Client: The target is a bacterial DUF5655 domain-containing protein: MFTVDSLIAGKDPVVQRIYDRLIDVLAGLGPIGQDAKKTSIHLTAGEGGTAFAGVHPRRAGILLNVRTSAPIESPRVRKLEQVSRSRFHNEILLNAPEEVDAELAGWLGEAYGLSKPAD

The starting minibinder is: MEDLKEELNRKLSELNEVQDAYRAEYYAWPWESMIEEYENAETEEEKEEAREFALRKFAEYMEEAKRR

The predicted pose of the binder on its target:
Amino acid sequence: MFTVDSLIAGKDPVVQRIYDRLIDVLAGLGPIGQDAKKTSIHLTAGEGGTAFAGVHPRRAGILLNVRTSAPIESPRVRKLEQVSRSRFHNEILLNAPEEVDAELAGWLGEAYGLSKPAD
Amino acid sequence: MEDLKEELNRKLSELNEVQDAYRAEYYAWPWESMIEEYENAETEEEKEEAREFALRKFAEYMEEAKRR
Repeated sequence: MFTVDSLIAGKDPVVQRIYDRLIDVLAGLGPIGQDAKKTSIHLTAGEGGTAFAGVHPRRAGILLNVRTSAPIESPRVRKLEQVSRSRFHNEILLNAPEEVDAELAGWLGEAYGLSKPAD
Repeated sequence: MEDLKEELNRKLSELNEVQDAYRAEYYAWPWESMIEEYENAETEEEKEEAREFALRKFAEYMEEAKRR
């Protein structure tokens, strides 16, 4: 069984600080599921469903991928991939907790909203 | 008459036989989006477009996996 702790263990302490900041920022949006996979953590809007963001811990940073309905137009996006007719993955490297800022929080909020169950 | 969801899951399994665990996780997430697009499509034209997109991505991902 994989856990968030196991994926961050052995990495530079900054990785835990970035991850903690991400979760803290996301907590204001609503329920967050943290699904630890073998190499990454998938963040979901509540229980189950398709992840709105993926977290890949690196030795001294986090490679964050944000799932959006349109490309994020920012130099912070180092890789963009269209993953369906209507969805895009936007890859952003985070090297410090301060990089989890209001701009990033805004993008994550939009991604979260796209992945919420409709009622 | 094959359910597209079953077809796409079979294709994902085929892709995962030729790639490591990192790649398998990497592609599983985009694949969920492709299935979601198909399942939420309102017209047959939209369903076919979603199918065509997914099959094109399968071919791209398979080519990438073979090069590595």

Consultant: All structures and binding changes here are computed, not measured.

Client: Classify the binder mutant Glu36His with Glu49Lys: affinity-enhancing, affinity-reducing or neutral?

Consultant: Predicted to be neutral. Position 36 loses its salt bridge to target Arg67, and Lys49 puts a positive charge beside target Arg85. Binder Glu46 takes over pairing with that arginine, which may compensate.

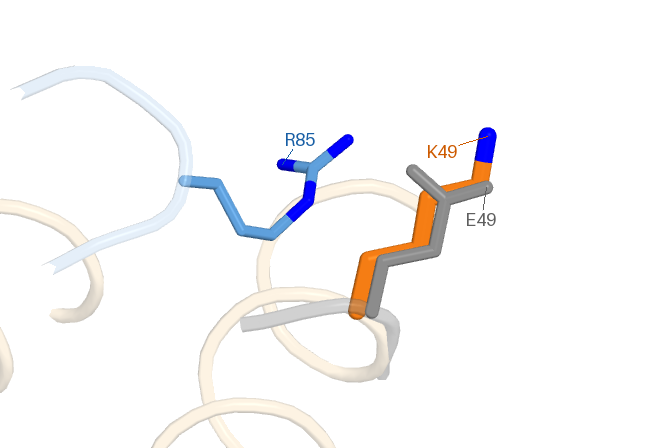
Glu49Lys beside target Arg85, with the old side chain gray, the new orange and the target blue. Only one of the repeated predictions is pictured each time, with dashes for its possible hydrogen bonds; the text counts only contacts that most of the models share.

Client: Suppose someone swaps in Glu46Gln and Glu49Val. Is that an upgrade?

Consultant: No, more of a wash in the prediction. Position 46 hardly engages either way, and Val49 still rests against target Arg85. That arginine loses its salt bridges to binder positions 37 and 49, so they seem dispensable.

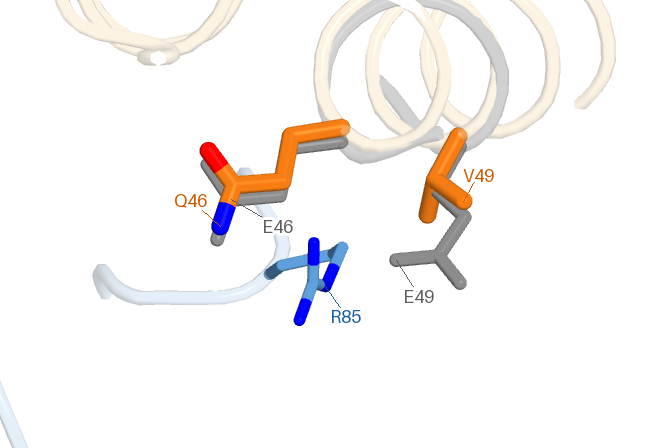
Glu49Val and Glu46Gln with target Arg85.

Client: Do Tyr22Thr and Trp29Tyr weaken or strengthen binding?

Consultant: They weaken predicted binding greatly. Binder Tyr22 lies against target His56, while Trp29 covers a strand surface including target His42, Ala53 and His89. The mutant cannot be placed reliably, so its contacts offer no explanation.

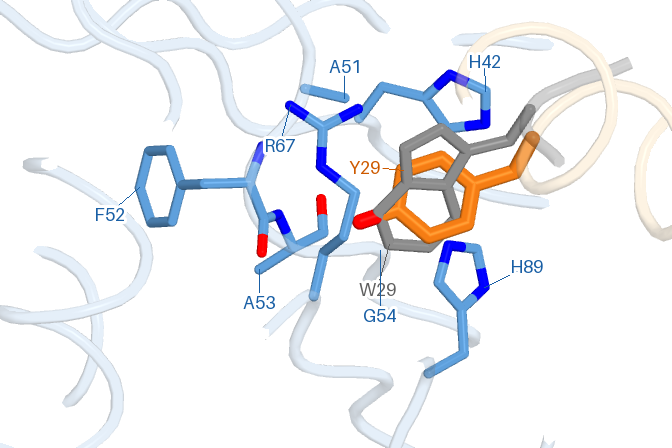
Trp29Tyr among target His42, Ala53, Arg67 and His89.

Client: With Tyr22Phe and Lys57Ala, is the binder stronger or weaker?

Consultant: Weaker, as modelled. The mutations remove the Tyr22 hydroxyl and the lysine that bonds to target Glu81 and the Gln82 backbone. Either loss could matter, and the new binding geometry is uncertain.

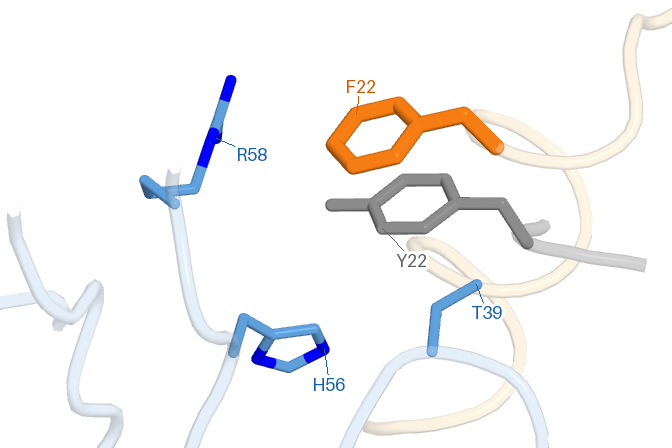
Tyr22Phe near target Thr39, His56 and Arg58.

Client: Give a verdict on Trp29Val with Glu49Ser: tighter, looser or the same?

Consultant: About the same, by prediction. Val29 keeps only target His89 from the tryptophan's broad footprint, and Ser49 still touches target Arg85. Binder Glu25 gains a backbone hydrogen bond to target His42, but the contacts don't really explain this tolerance.

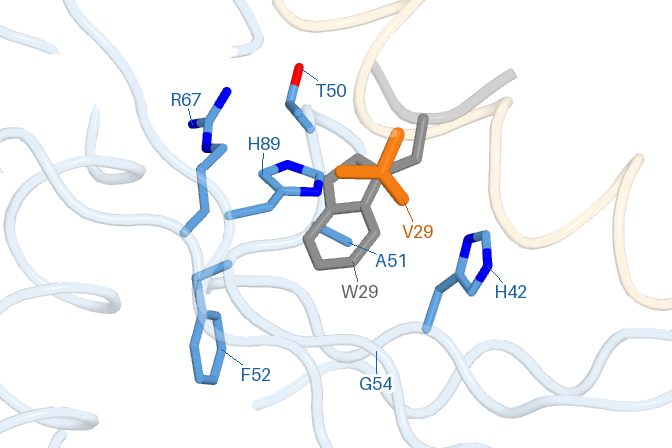
Trp29Val among target His42, Arg67 and His89.

Client: Would Glu25Gly and Glu32Leu help or hurt?

Consultant: They are predicted to hurt badly. Binder Glu25 hydrogen-bonds to the target loop from Lys38 to Ser40, whereas Glu32 only grazes target Thr50. Losing the loop bonds is a plausible cause, though no dependable mutant structure confirms it.

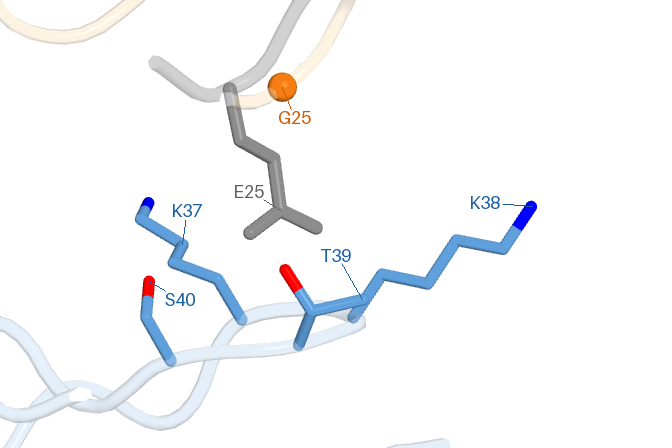
Glu25Gly at target Lys37, Lys38, Thr39 and Ser40.

Client: How would you classify Tyr22Phe with Ser33Asp?

Consultant: Affinity-reducing, by prediction. Binder Tyr22 touches target His56, and Ser33 hydrogen-bonds to target Arg67. Aspartate might seem a natural partner for arginine, but the mutant's placement is uncertain and the cause unresolved.

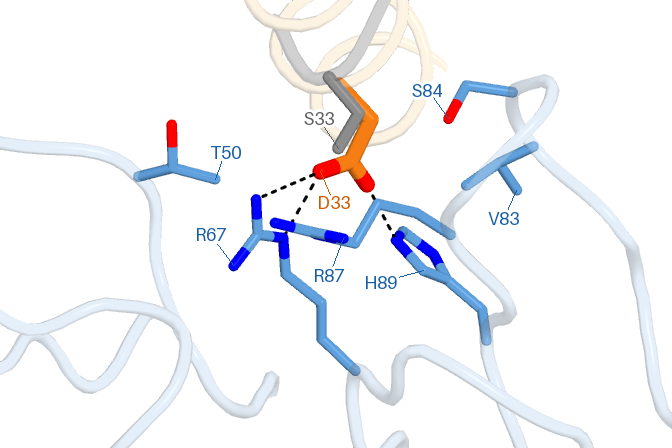
Ser33Asp near target Arg67, Arg87 and His89.

Client: Would swapping in Glu25Asn and Glu36Asn be an upgrade?

Consultant: No, a large predicted downgrade. The glutamates engage the target's Thr39 loop and Arg67, respectively. Asparagine is shorter and uncharged, so it may replace them poorly, though no trustworthy arrangement emerges.

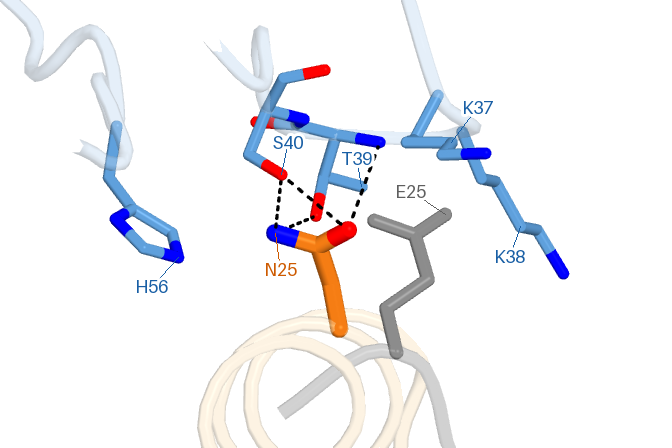
Glu25Asn beside target Lys38, Thr39 and Ser40.

Client: Do Met34Asn and Glu37Asp weaken or strengthen binding?

Consultant: They strengthen predicted binding greatly, and both enter the working design. Asn34 trades packing against target Val83 for a hydrogen bond to its backbone. Asp37 keeps the bonds to target Ser84 and Ser86, and exchanges the Arg85 salt bridge for a bond to that residue's backbone. Short polar groups seem to suit this exposed backbone, though neither mutation can be credited alone.

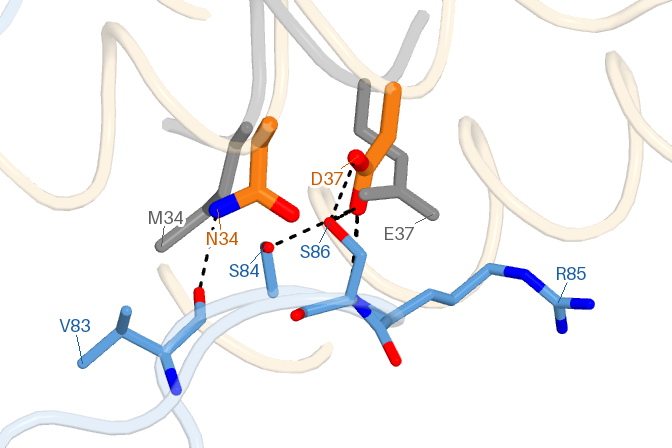
Glu37Asp and Met34Asn along target Val83, Ser84, Arg85 and Ser86.

Client: If Pro30Val and Glu49Ala are added, is the binder stronger or weaker?

Consultant: Much stronger in the prediction, so the working design takes both. Val30 keeps target Val83 but leaves His89, and Ala49 touches target Arg85 without a salt bridge. Binder Trp29 and Phe53 regain contact with target His42 and Val83, respectively. Replacing proline may steady the helix, but that effect isn't isolated.

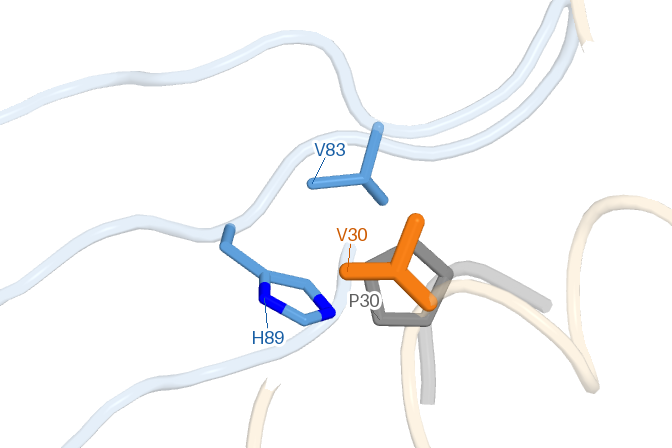
Pro30Val beside target Val83 and His89.

Client: Your verdict on Glu25Trp with Lys57Asn?

Consultant: Far looser than the working design, as modelled. Trp25 leans on target Lys37 but makes none of glutamate's hydrogen bonds to the loop. Asn57 reaches the target's Val83 backbone, but the Glu81 salt bridge is gone. Both losses may contribute.

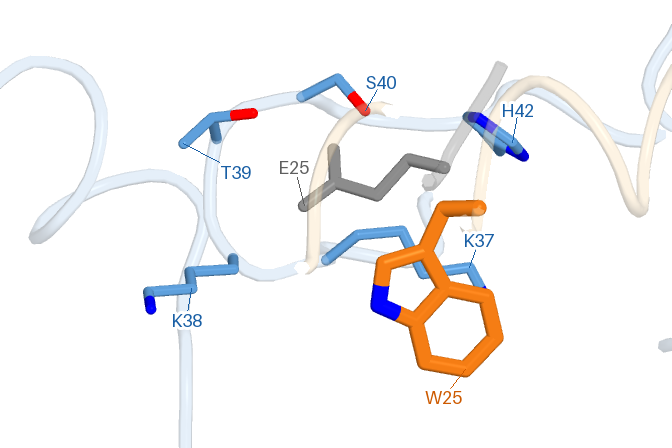
Glu25Trp at target Lys37, Lys38, Thr39 and Ser40.

Client: Would Tyr26Gln and Glu36Asn help or hurt?

Consultant: Hurt, by prediction. In the working design, Tyr26 hydrogen-bonds to target Glu81 and His89; glutamine bonds to target Asn65 instead. Asn36 gives up bonds to target Thr50 and Arg67. The new contacts apparently fall short of the old.

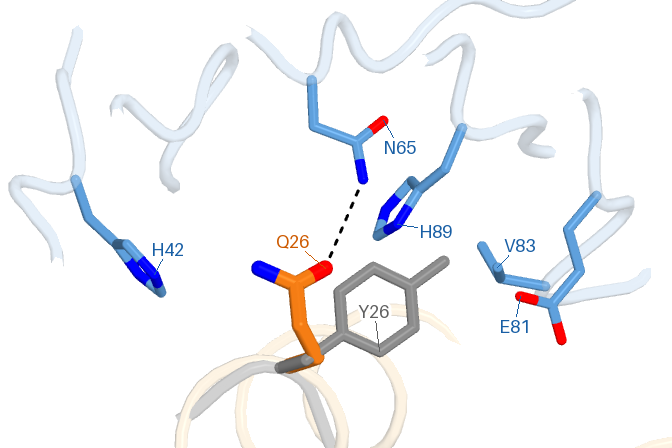
Tyr26Gln among target Asn65, Glu81 and His89.

Client: Classify Tyr22Thr with Ser33Tyr.

Consultant: Strongly affinity-reducing, as computed. Thr22 keeps target His56 and bonds to Thr39, while Tyr33 trades a hydrogen bond to target Arg67 for wider packing and a bond to the Ala51 backbone. Binder Glu32 loses target Thr50, but the contacts hardly explain so large a drop.

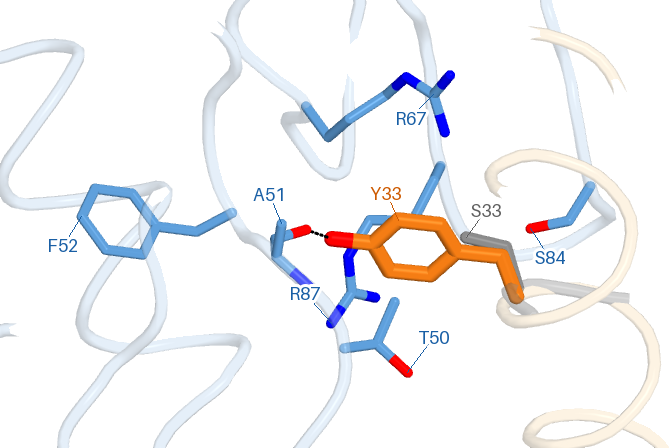
Ser33Tyr among target Thr50, Ala51, Arg67 and Arg87.

Client: Suppose Glu32Gln and Ala50Val go in. An upgrade?

Consultant: No, a predicted wash. Gln32 still touches target Thr50 without the hydrogen bond, and Val50 rests against target Arg85, which alanine only brushes. Neither is carried forward.

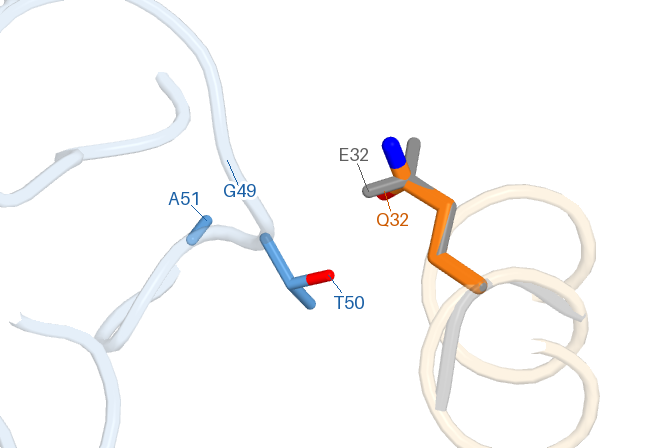
Glu32Gln near target Gly49, Thr50 and Ala51.

Client: Do Trp29Phe and Ser33Asp weaken or strengthen binding?

Consultant: They weaken it sharply in the model. Phe29 loses target Gly54, Asn65 and the hydrogen bond to the Ala51 backbone. Asp33 gains a salt bridge to target Arg67, yet partly burying its charge beside target Val83 may be costly.

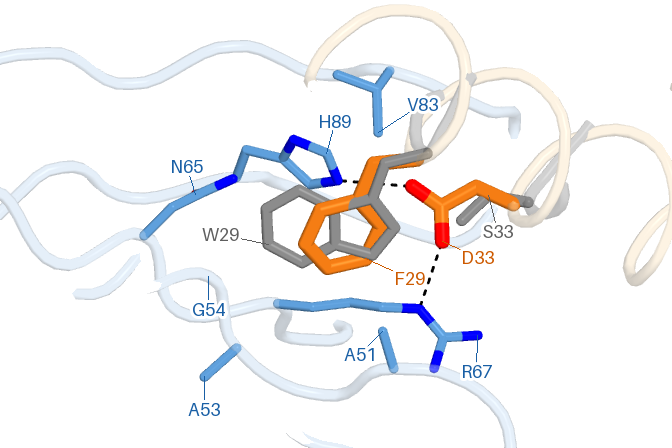
Trp29Phe and Ser33Asp among target Ala51, Arg67, Val83 and His89.

Client: Do Ala21Glu and Glu39Gly make a stronger or weaker binder?

Consultant: Neither; predicted binding is comparable. Glu21 adds a salt bridge to the existing contact with target Lys38, and binder position 39 has no lasting contact either way. Competition from water may limit the new pair's value.

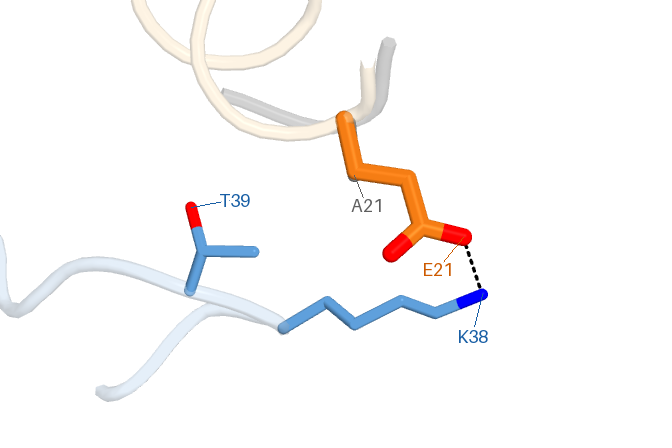
Ala21Glu beside target Lys38 and Thr39.

Client: Tighter, looser or the same with Tyr26Thr and Lys57Tyr?

Consultant: Looser, by prediction. Thr26 no longer reaches target Glu81 or His89. Tyr57 offers that glutamate a hydrogen bond in place of a salt bridge, and binder Tyr61 lets go of it. The thinner network probably matters.

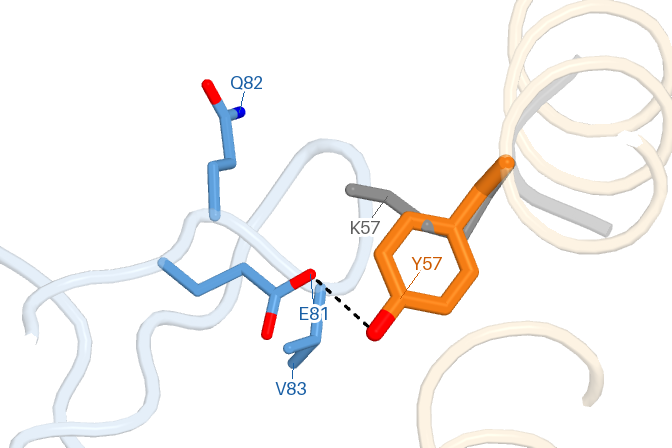
Lys57Tyr beside target Glu81, Gln82 and Val83.

Client: Would Tyr22Arg and Phe53Met help or hurt?

Consultant: They are expected to hurt. Arg22 still meets target His56, and Met53 keeps target Gln82, Ser84 and Arg85 but loses Val83. Flexible chains may fit these surfaces less well than aromatic rings.

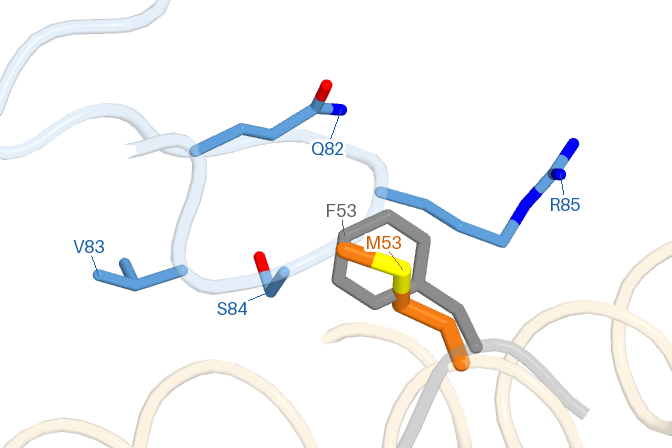
Phe53Met along target Gln82, Val83, Ser84 and Arg85.

Client: How do you classify Ala21Trp with Trp29Leu?

Consultant: Affinity-reducing in the prediction. Trp21 touches target Lys38 as alanine does, while Leu29 loses target Ala51, Ala53, Gly54 and Asn65. Since valine is tolerated at position 29 in the starting design, a smaller footprint is an incomplete explanation.

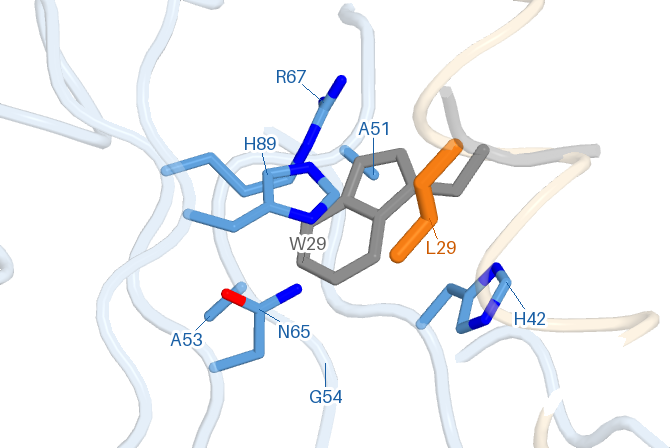
Trp29Leu among target His42, Ala51, Asn65, Arg67 and His89.

Client: Which design comes out best overall?

Consultant: The one carrying Pro30Val, Met34Asn, Glu37Asp and Glu49Ala. It is predicted to bind far better than the start, with a confidently modelled interface: MEDLKEELNRKLSELNEVQDAYRAEYYAWVWESNIEDYENAETEEEKEAAREFALRKFAEYMEEAKRR

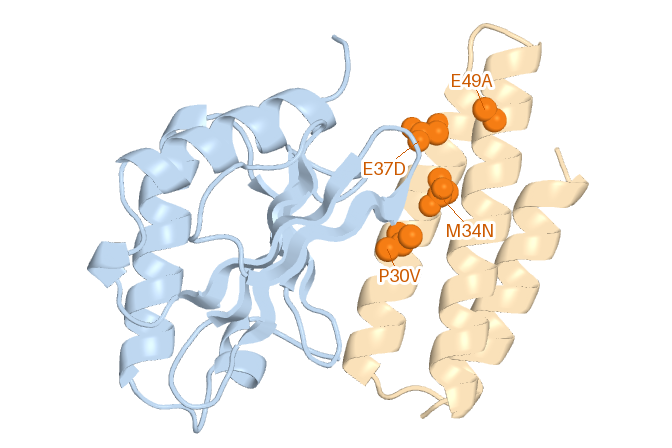
The final complex, with the target pale blue, the binder pale orange and the mutated side chains as orange spheres.

Client: What does this target want from a binder?

Consultant: The predictions favor short polar side chains, Asn34 and Asp37, bonding to the target backbone from Val83 to Ser86, together with small nonpolar Val30 and Ala49. They also favor binder Glu25 at the target's Thr39 loop, and binder Tyr26, Lys57 and Tyr61 around target Glu81. The binder's Tyr22, Trp29 and Phe53 supply aromatic packing, although the valine mutant leaves the need for tryptophan in doubt.

Above all, the predictions argue against replacing binder Glu25, since every mutant lacking it fares far worse. Changes at binder positions 22, 26 and 57, or bulk or negative charge in place of Ser33, also accompany losses. Salt bridges to target Lys38 and Arg85 appear optional. Because the mutations come in pairs, each single-position preference remains an inference.